# Editing an antibody Fv against a DUF1040 family protein

The starting design is an antibody Fv modelled against a DUF1040 family protein from Herbaspirillum sp. SJZ107, where it sits across a helical surface and an adjoining loop. All structures here are computed, and every verdict on binding is a prediction drawn from a modelled interface, not a measurement.

Target sequence: MPTMRDPARIDEVLKLLREVWTLEPDLRLGQLIYNAARISEPGLSDVFSIEDSSLYKGLARYLEQIQVDRSLKPTNE

Starting design: VH: EVQLVESGGGLVQPGGSLRLSCAASGFTLSDYAMHWVRQAPGKGLEWVGALRTDGSTNYNSNLKSRFTISRDTSKNTVYLQMNSLRAEDTAVYYCAREYIKGGAFLLDYWGQGTLVTVSS VL: DIQMTQSPSSLSASVGDRVTITCRASESIFKFLSWYQQKPGKAPKLLIYNAKSLQSGVPSRFSGSGSGTDFTLTISSLQPEDFATYYCKQDKSYPWTFGQGTKVEIK

The predicted pose of the binder on its target:
Amino acid sequence: MPTMRDPARIDEVLKLLREVWTLEPDLRLGQLIYNAARISEPGLSDVFSIEDSSLYKGLARYLEQIQVDRSLKPTNE
Amino acid sequence: EVQLVESGGGLVQPGGSLRLSCAASGFTLSDYAMHWVRQAPGKGLEWVGALRTDGSTNYNSNLKSRFTISRDTSKNTVYLQMNSLRAEDTAVYYCAREYIKGGAFLLDYWGQGTLVTVSS
Amino acid sequence: DIQMTQSPSSLSASVGDRVTITCRASESIFKFLSWYQQKPGKAPKLLIYNAKSLQSGVPSRFSGSGSGTDFTLTISSLQPEDFATYYCKQDKSYPWTFGQGTKVEIK
């Protein structure tokens, strides 16, 4: 029997994707997806094979790093 | 202030073992992937391997299973266990913190390095 | 493994000179290339990431260019503190690999 994926994941993934992309608006969507995929799976040669759970983890890690980077910005530049 | 301090280097005979330590301060070590990079005397830089935040590891295939990277989060310290050491493993060993920016994996902070000399 | 080849291996230059160092990857690394500066007895210091992005605290006389396989580090006006060895590194795929280095010496 084929494995069915939970459709409720769609909104969850898209919400996180939008959040990351809003903070990095100069990235093309393909770049954003590729960057997120490689963060969770650094050895990945392509994004076709990535599972949504792995991509979600990569997006979450990406968001964390963006937030850390912004909290460290100097105030007098 | 972010700091990385390597220790545990020294003189060891071929076939011997040594464990290097990298003590981190100014950040929580488990929040960042940590890397080891080595440099033989008068030579260039060679990536040794990484310990990712989820605990998984990646190694330079040229080193095979002789080296193991691990951490102790309670001590905010990452380790490099080196076994079956050879003369060509003689190098300064650096630990470095990975920072992810713009999708790149960059090494933003490095320790001062610790020298490992493999000689009879 | 992605081989990184730097050119030249060494160069001599005077303070105020424009210096250009190239780095070629054996296959496309998109823009996943960083540049590091290393002075004798010291750890490498990150200068540039993503081929062109200047790390915080790095002087604006440093710039990077390129994508794909061919990359360049430029120092627009060499200063005394810039005499060092420069390395490129790819972070496209494991194992991460460095170029062999370019030593910049005083003329």
């Amino acid at each position: 029997m084929p494995t069915m994926r939970d459709p409720a994941r769609i909104d969850e993934v898209l919400k996180l994707l939008r959040e990351v992309w809003t903070l990095e608006p100069d990235l093309r969507l393909g770049q954003l997806i590729y960057n997120a995929a490689r963060i969770s799976e650094p050895g990945l040669s392509d994004v076709f094979s990535i599972e949504d759970s792995s991509l979600y983890k990569g997006l979450a890690r990406y968001l964390e790093q963006i937030q850390v980077d912004r909290s460290l910005k100097p105030t007098n530049e | 202030e972010v700091q990385l301090v390597e220790s545990g280097g020294g003189l060891v005979q071929p076939g011997g073992s040594l464990r290097l330590s990298c003590a981190a301060s100014g950040f929580t070590l488990s929040d960042y992937a940590m890397h080891w990079v080595r440099q033989a005397p008068g030579k260039g830089l060679e990536w040794v391997g990484a310990l990712r935040t989820d605990g998984s590891t990646n190694y330079n295939s040229n080193l095979k299973s002789r080296f193991t990277i691990s951490r102790d989060t309670s001590k905010n310290t990452v380790y490099l266990q080196m076994n079956s050491l050879r003369a060509e493993d003689t190098a300064v060993y650096y630990c470095a913190r990975e920072y992810i920016k713009g999708g790149a994996f960059l090494l933003d902070y490095w320790g001062q390095g610790t020298l490992v000399t493999v000689s009879s | 493994d992605i081989q990184m080849t730097q050119s030249p291996s060494s160069l001599s230059a005077s303070v105020g000179d424009r210096v250009t160092i190239t780095c070629r990857a054996s296959e496309s690394i998109f823009k996943f290339l960083s540049w590091y500066q290393q002075k004798p007895g010291k750890a490498p210091k990150l200068l540039i990431y993503n081929a062109k992005s200047l790390q915080s605290g790095v002087p604006s006389r440093f710039s990077g260019s390129g994508s794909g396989t061919d990359f360049t580090l430029t120092i627009s006006s060499l200063q005394p503190e810039d005499f060092a060895t420069y390395y490129c590194k790819q972070d496209k795929s494991y194992p991460w690999t460095f170029g062999q280095g370019t030593k910049v010496e005083i003329k």

Binder residues carry H: for the heavy chain or L: for the light chain, and target residues have no prefix. Numbering is sequential along each chain and follows no antibody scheme.

The target's helical residue R38 lies against H:F105 and L:F32, forms a salt bridge with L:D91, and hydrogen-bonds to the backbones of H:G103, L:D91 and L:K92. Nearby, L:F30 and L:F32 meet Y34. In CDR-H3, H:I100 rests on I39, R61 and Q65, while H:Y99 and H:K101 engage D69. The loop residue P42 touches H:R52, H:F105 and L:Y94.

Each variant is built on the working design, the best so far, and compared with it.

## 1. H:Y32→L + H:G103→F + H:F105→W

The variant H:Y32→L + H:G103→F + H:F105→W is predicted to bind far worse. Beforehand, H:Y32 only grazes R61, Q65 and V68, the H:G103 backbone bonds to R38, and H:F105 lies against R38, I39 and P42. The variant cannot be placed reliably on the target. Added bulk around R38 is a plausible cause, but the edits cannot be judged separately.

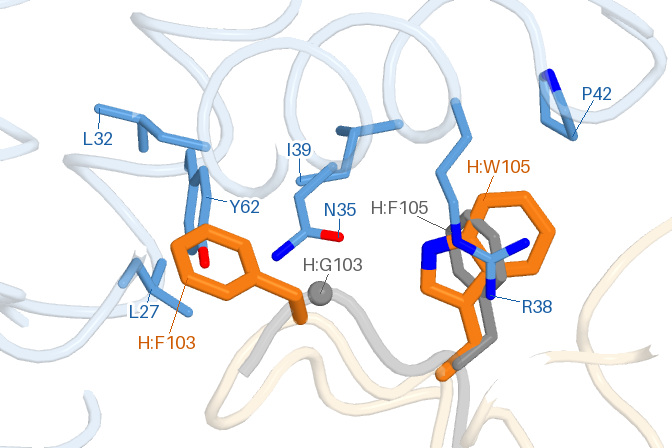
H:G103→F and H:F105→W are overlaid on the earlier pose near N35, R38, I39 and P42, with old side chains gray, new ones orange and target residues blue. Throughout, dashed lines are the polar contacts of just the one model drawn; the text goes by what most predictions agree on, which may be fewer bonds.

## 2. H:R52→K + H:Y99→K + H:G103→Y

For H:R52→K + H:Y99→K + H:G103→Y, the predicted effect is negative. H:K52 still touches P42, and H:Y103 keeps the backbone bond to R38 while reaching the target's L27, Q31 and N35. H:K99 stays against D69 but lacks the tyrosine's hydrogen bonds to Q65 and D69. Either losing that ring or replacing the flexible glycine could outweigh the new packing.

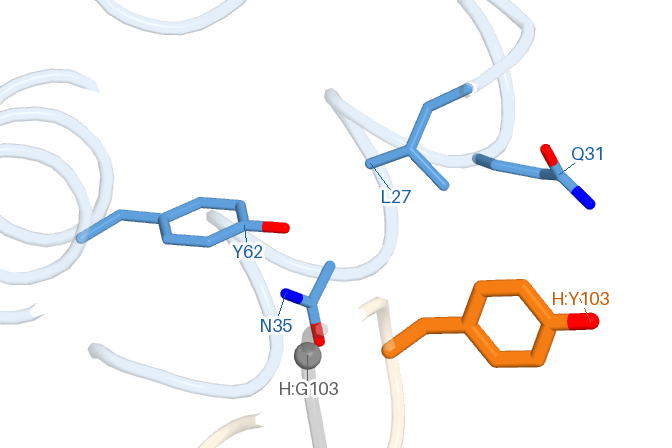
H:G103→Y is shown with target residues L27, Q31, N35 and Y62.

## 3. H:D31→S + H:R52→Q + L:Y94→Q

Together, H:D31→S + H:R52→Q + L:Y94→Q come out ahead in the prediction. H:S31 gives up a backbone bond to R61, and H:Q52 preserves the contact with P42, although H:F105 loses its own. In CDR-L3, L:Q94 rests on P42 as the tyrosine did and adds a hydrogen bond between its backbone and the proline's. That bond may secure the target loop, though no edit is tested alone. All three enter the working design.

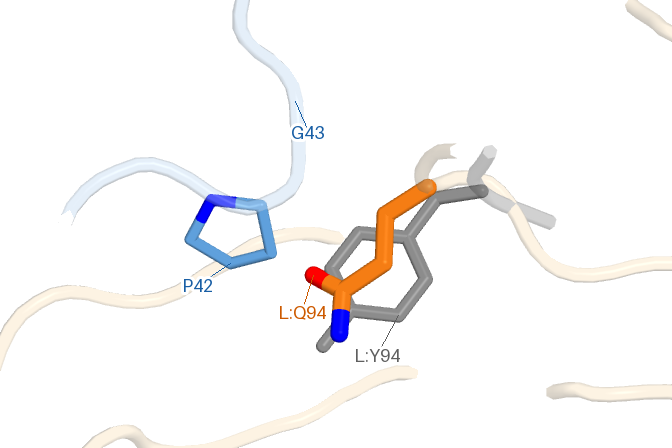
L:Y94→Q appears beside P42 and G43.

## 4. L:K92→F

The edit L:K92→F is expected to reduce affinity sharply. The lysine bonds to R38 through its backbone, and the phenylalanine variant has no dependable bound model. Phenylalanine has the same backbone atoms, so this contact alone does not explain the loss. The side chain may influence how CDR-L3 sits.

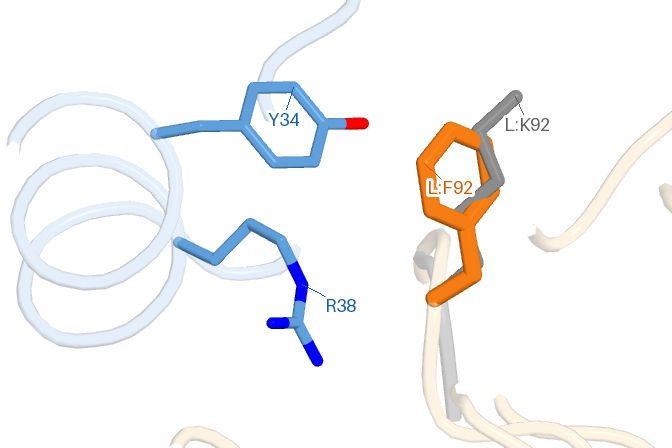
L:K92→F is superimposed on the earlier pose, with Y34 and R38.

## 5. H:Q52→Y

With H:Q52→Y, the Fv is predicted to bind worse. Both side chains at this CDR-H2 position touch P42, so the ring gains no new partner, while H:Y99 loses its packing against Q65. The larger, stiffer residue may shift the heavy chain enough to disturb CDR-H3.

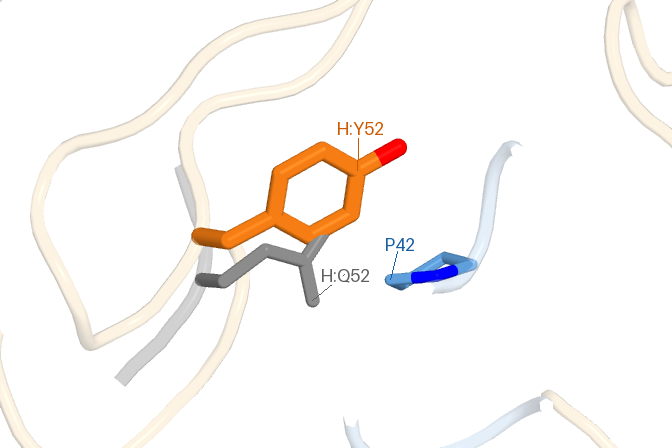
H:Q52→Y is drawn next to P42.

## 6. L:Q94→N

The predicted effect of L:Q94→N is negative. Asparagine keeps the amide but is one methylene shorter. It touches G43 instead of P42, and the backbone bond to the proline disappears. Glutamine's length probably helps position the main chain, which would explain why such a conservative edit matters.

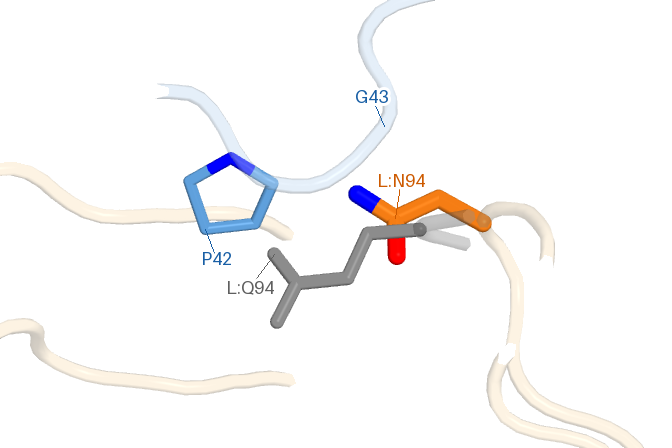
L:Q94→N is shown with P42 and G43.

## 7. H:I100→R

The variant H:I100→R comes out behind in the prediction. Isoleucine contacts I39, R61 and Q65 and bonds to Q65 through its backbone, whereas arginine retains only I39. Elsewhere, H:D54 gains a salt bridge with R61 and L:S93 a hydrogen bond to the G43 backbone. These polar gains apparently cannot replace the fit of a compact hydrophobic side chain.

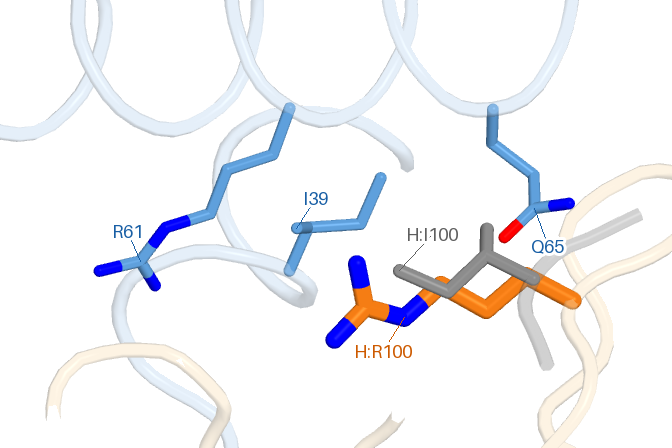
H:I100→R appears among I39, R61 and Q65.

## 8. L:F32→R

A large loss of affinity is expected from L:F32→R. This CDR-L1 phenylalanine lies against Y34 and R38, both suitable partners for an aromatic ring. With arginine, no convincing binding arrangement emerges. The edit likely both removes useful packing and brings a positive charge close to R38.

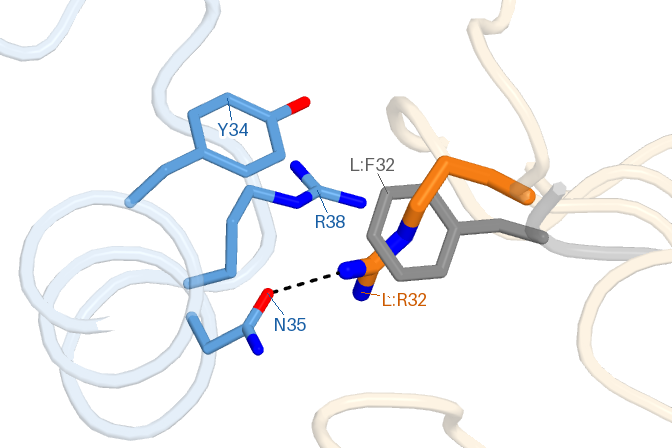
L:F32→R is drawn with Y34, N35 and R38.

## 9. H:K101→L

The Fv carrying H:K101→L is predicted to bind much worse. Lysine lies against D69, but leucine finds no lasting partner, and neighbouring H:I100 stops packing against Q65. A long, positive side chain seems to suit this acidic spot, where leucine offers neither the charge nor the reach.

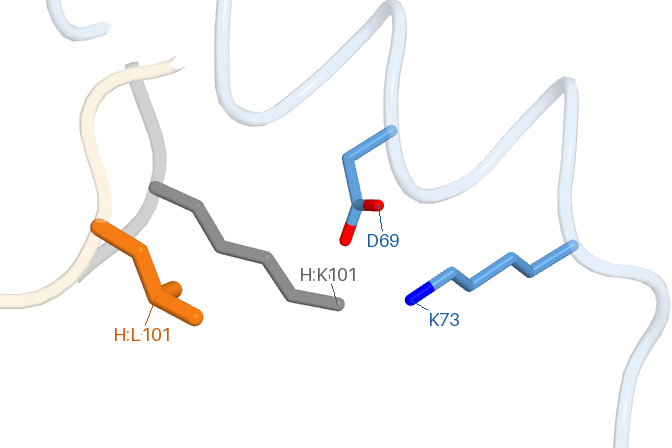
H:K101→L is shown near D69 and K73.

## 10. H:G103→Q + L:F30→W + L:D91→F

The combination H:G103→Q + L:F30→W + L:D91→F falls far behind in the prediction. H:Q103 and L:F91 keep their backbone bonds to R38, and L:W30 still meets Y34. New contacts appear, including H:Q103 with Q31 and N35, and H:Y32 with Q65 and V68. However, L:K92 loses its bond to R38 and H:Y99 its packing against Q65. Removing a negative charge beside R38 may contribute, though the other edits could be equally responsible.

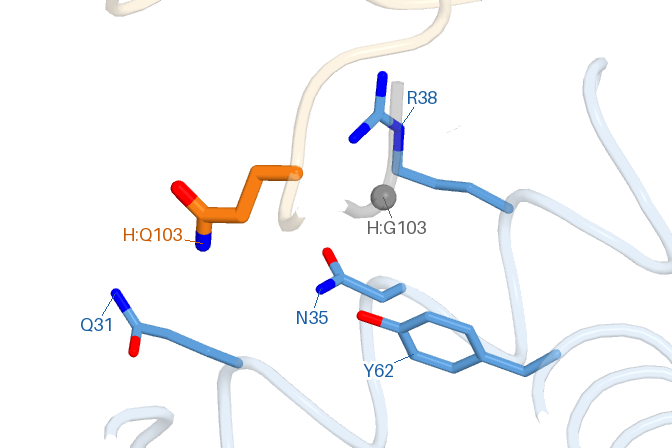
H:G103→Q appears with Q31, N35, R38 and Y62.

## 11. L:K92→D

For L:K92→D, the predicted effect is strongly negative. The lysine's backbone bonds to R38, but the variant's placement is too uncertain to assign contacts. An acid might seem a natural partner for that arginine, yet it fares as phenylalanine does. Lysine may support the loop's shape or local charge balance in a way that neither replacement can.

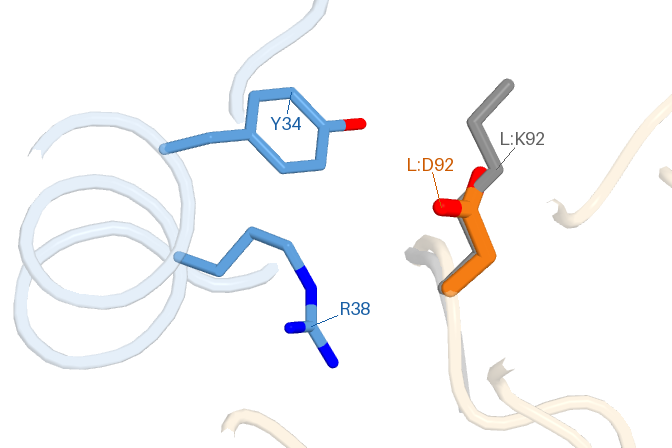
L:K92→D is overlaid on the earlier pose beside Y34 and R38.

## 12. L:S93→K

The edit L:S93→K is expected to enhance affinity. Serine merely brushes P42, while lysine settles against G43. No salt bridge appears, so the benefit probably comes from reach: glycine leaves the target backbone exposed for a long side chain to lie along. L:K93 joins the working design.

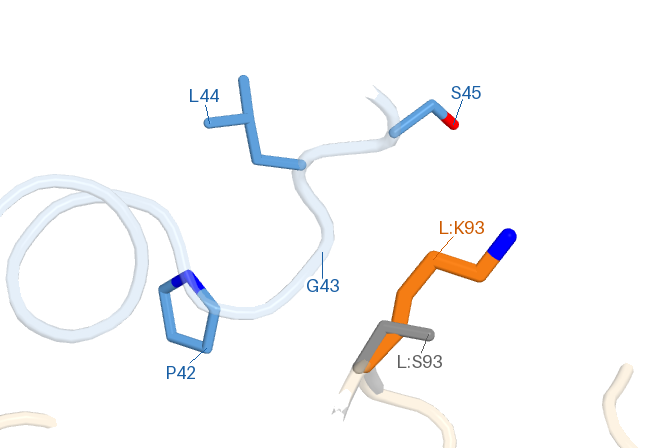
L:S93→K is drawn alongside target residues P42, G43, L44 and S45.

## 13. H:I100→H

With H:I100→H, binding is predicted to be worse. Histidine keeps the contacts with I39 and Q65 and adds Y62, but the backbone bond to Q65 is lost. Arginine loses the same bond, suggesting that branched, nonpolar isoleucine holds this part of CDR-H3 in a way these polar residues do not.

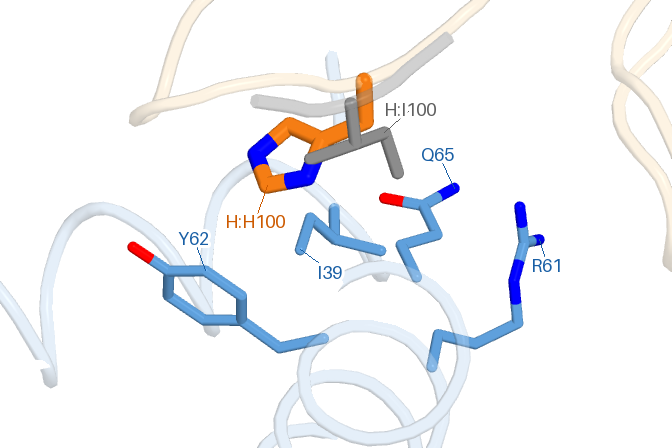
H:I100→H is shown among I39, R61, Y62 and Q65.

## 14. H:F105→R

The prediction puts H:F105→R far behind the working design. Phenylalanine covers R38 and I39. Arginine still touches I39 and bonds to the R38 backbone, but it no longer packs against R38, and L:K92 loses its bond to that residue. As at L:F32, exchanging a ring for a positive charge beside the target's arginine appears costly.

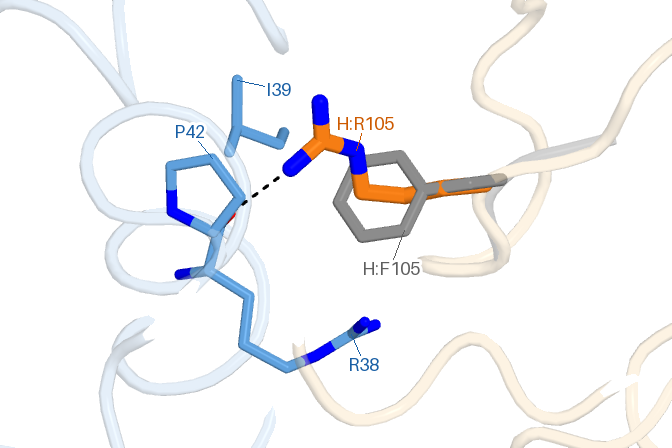
H:F105→R appears with R38, I39 and P42.

## 15. H:T53→D

The edit H:T53→D leaves predicted binding essentially unchanged. Threonine in CDR-H2 scarcely reaches R61, whereas aspartate contacts it and forms a salt bridge. The attraction may only just repay the cost of drawing both charges out of water. The working design keeps H:T53.

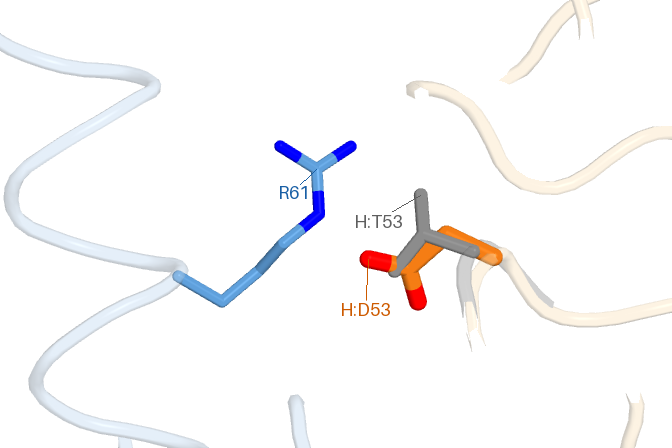
H:T53→D is drawn beside R61.

## 16. L:Q94→I

Affinity is expected to fall with L:Q94→I. Isoleucine touches both P42 and G43, and H:I100 gains contact with Y62. However, the backbone bond to P42 is lost, as is the bond from L:K92 to R38. Branching close to the main chain may distort CDR-L3, and as with asparagine, touching G43 does not appear to compensate.

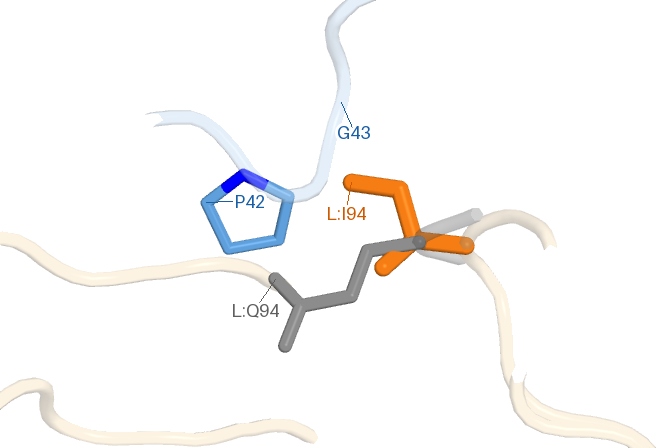
L:Q94→I is shown next to P42 and G43.

## 17. H:Y99→F

The variant H:Y99→F is predicted to bind better. Tyrosine touches D69 and hydrogen-bonds to it. Without the hydroxyl, the ring lies along Q65, V68 and D69 on the face of a helix. This broader packing seems to outweigh the loss of both that hydrogen bond and the salt bridge between L:D91 and R38. H:F99 enters the working design.

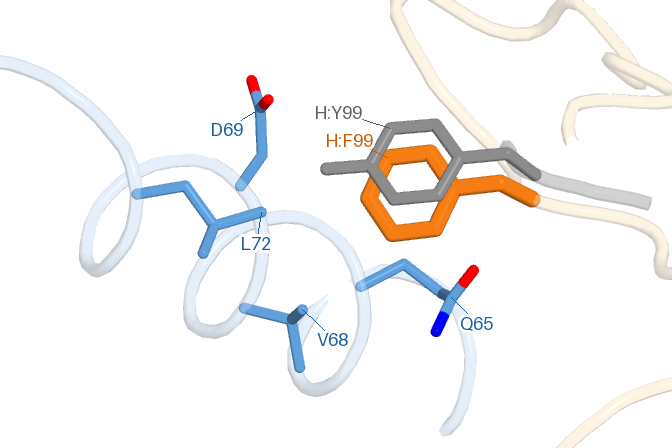
H:Y99→F appears with target residues Q65, V68, D69 and L72.

## The final design

The best design carries H:D31→S + H:R52→Q + H:Y99→F + L:S93→K + L:Y94→Q. It is predicted to bind far better than the starting design, and its interface is modelled with confidence.

Final sequence: VH: EVQLVESGGGLVQPGGSLRLSCAASGFTLSSYAMHWVRQAPGKGLEWVGALQTDGSTNYNSNLKSRFTISRDTSKNTVYLQMNSLRAEDTAVYYCAREFIKGGAFLLDYWGQGTLVTVSS VL: DIQMTQSPSSLSASVGDRVTITCRASESIFKFLSWYQQKPGKAPKLLIYNAKSLQSGVPSRFSGSGSGTDFTLTISSLQPEDFATYYCKQDKKQPWTFGQGTKVEIK

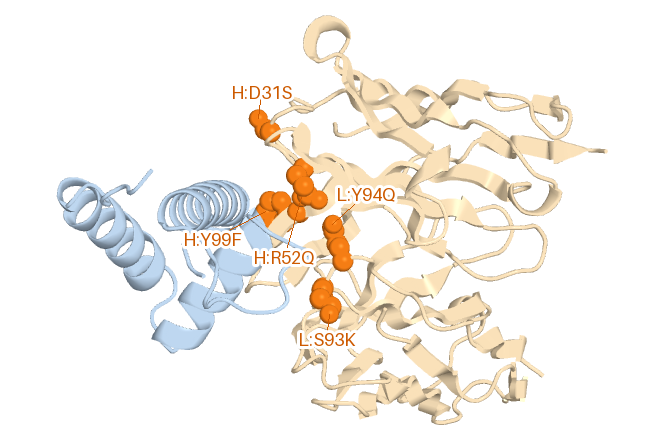
The whole final complex shows the target in pale blue, the binder in pale orange and the side chains that differ from the start as orange spheres.

## What this target wants from a binder

Around Y34, R38 and I39, the predictions favor aromatic packing from L:F32 and H:F105, with backbone hydrogen bonds to R38 from H:G103, L:D91 and L:K92. They strongly disfavor arginine in place of either ring, and phenylalanine or aspartate in place of L:K92. Keeping H:G103 small is prudent, although larger residues are tried only alongside other edits.

From Q65 to D69, the predictions favor a nonpolar ring at H:F99, a branched hydrophobic residue at H:I100 and a positive side chain at H:K101 facing D69. At the P42 and G43 loop, they favor the long side chain of L:K93, glutamine over tyrosine at H:Q52, and L:Q94 with its backbone bond, which asparagine and isoleucine both lose.

An extra contact or salt bridge does not by itself improve predicted binding. The edits to avoid are above all those that gain new contacts at the expense of the backbone hydrogen bonds to R38, P42 or Q65.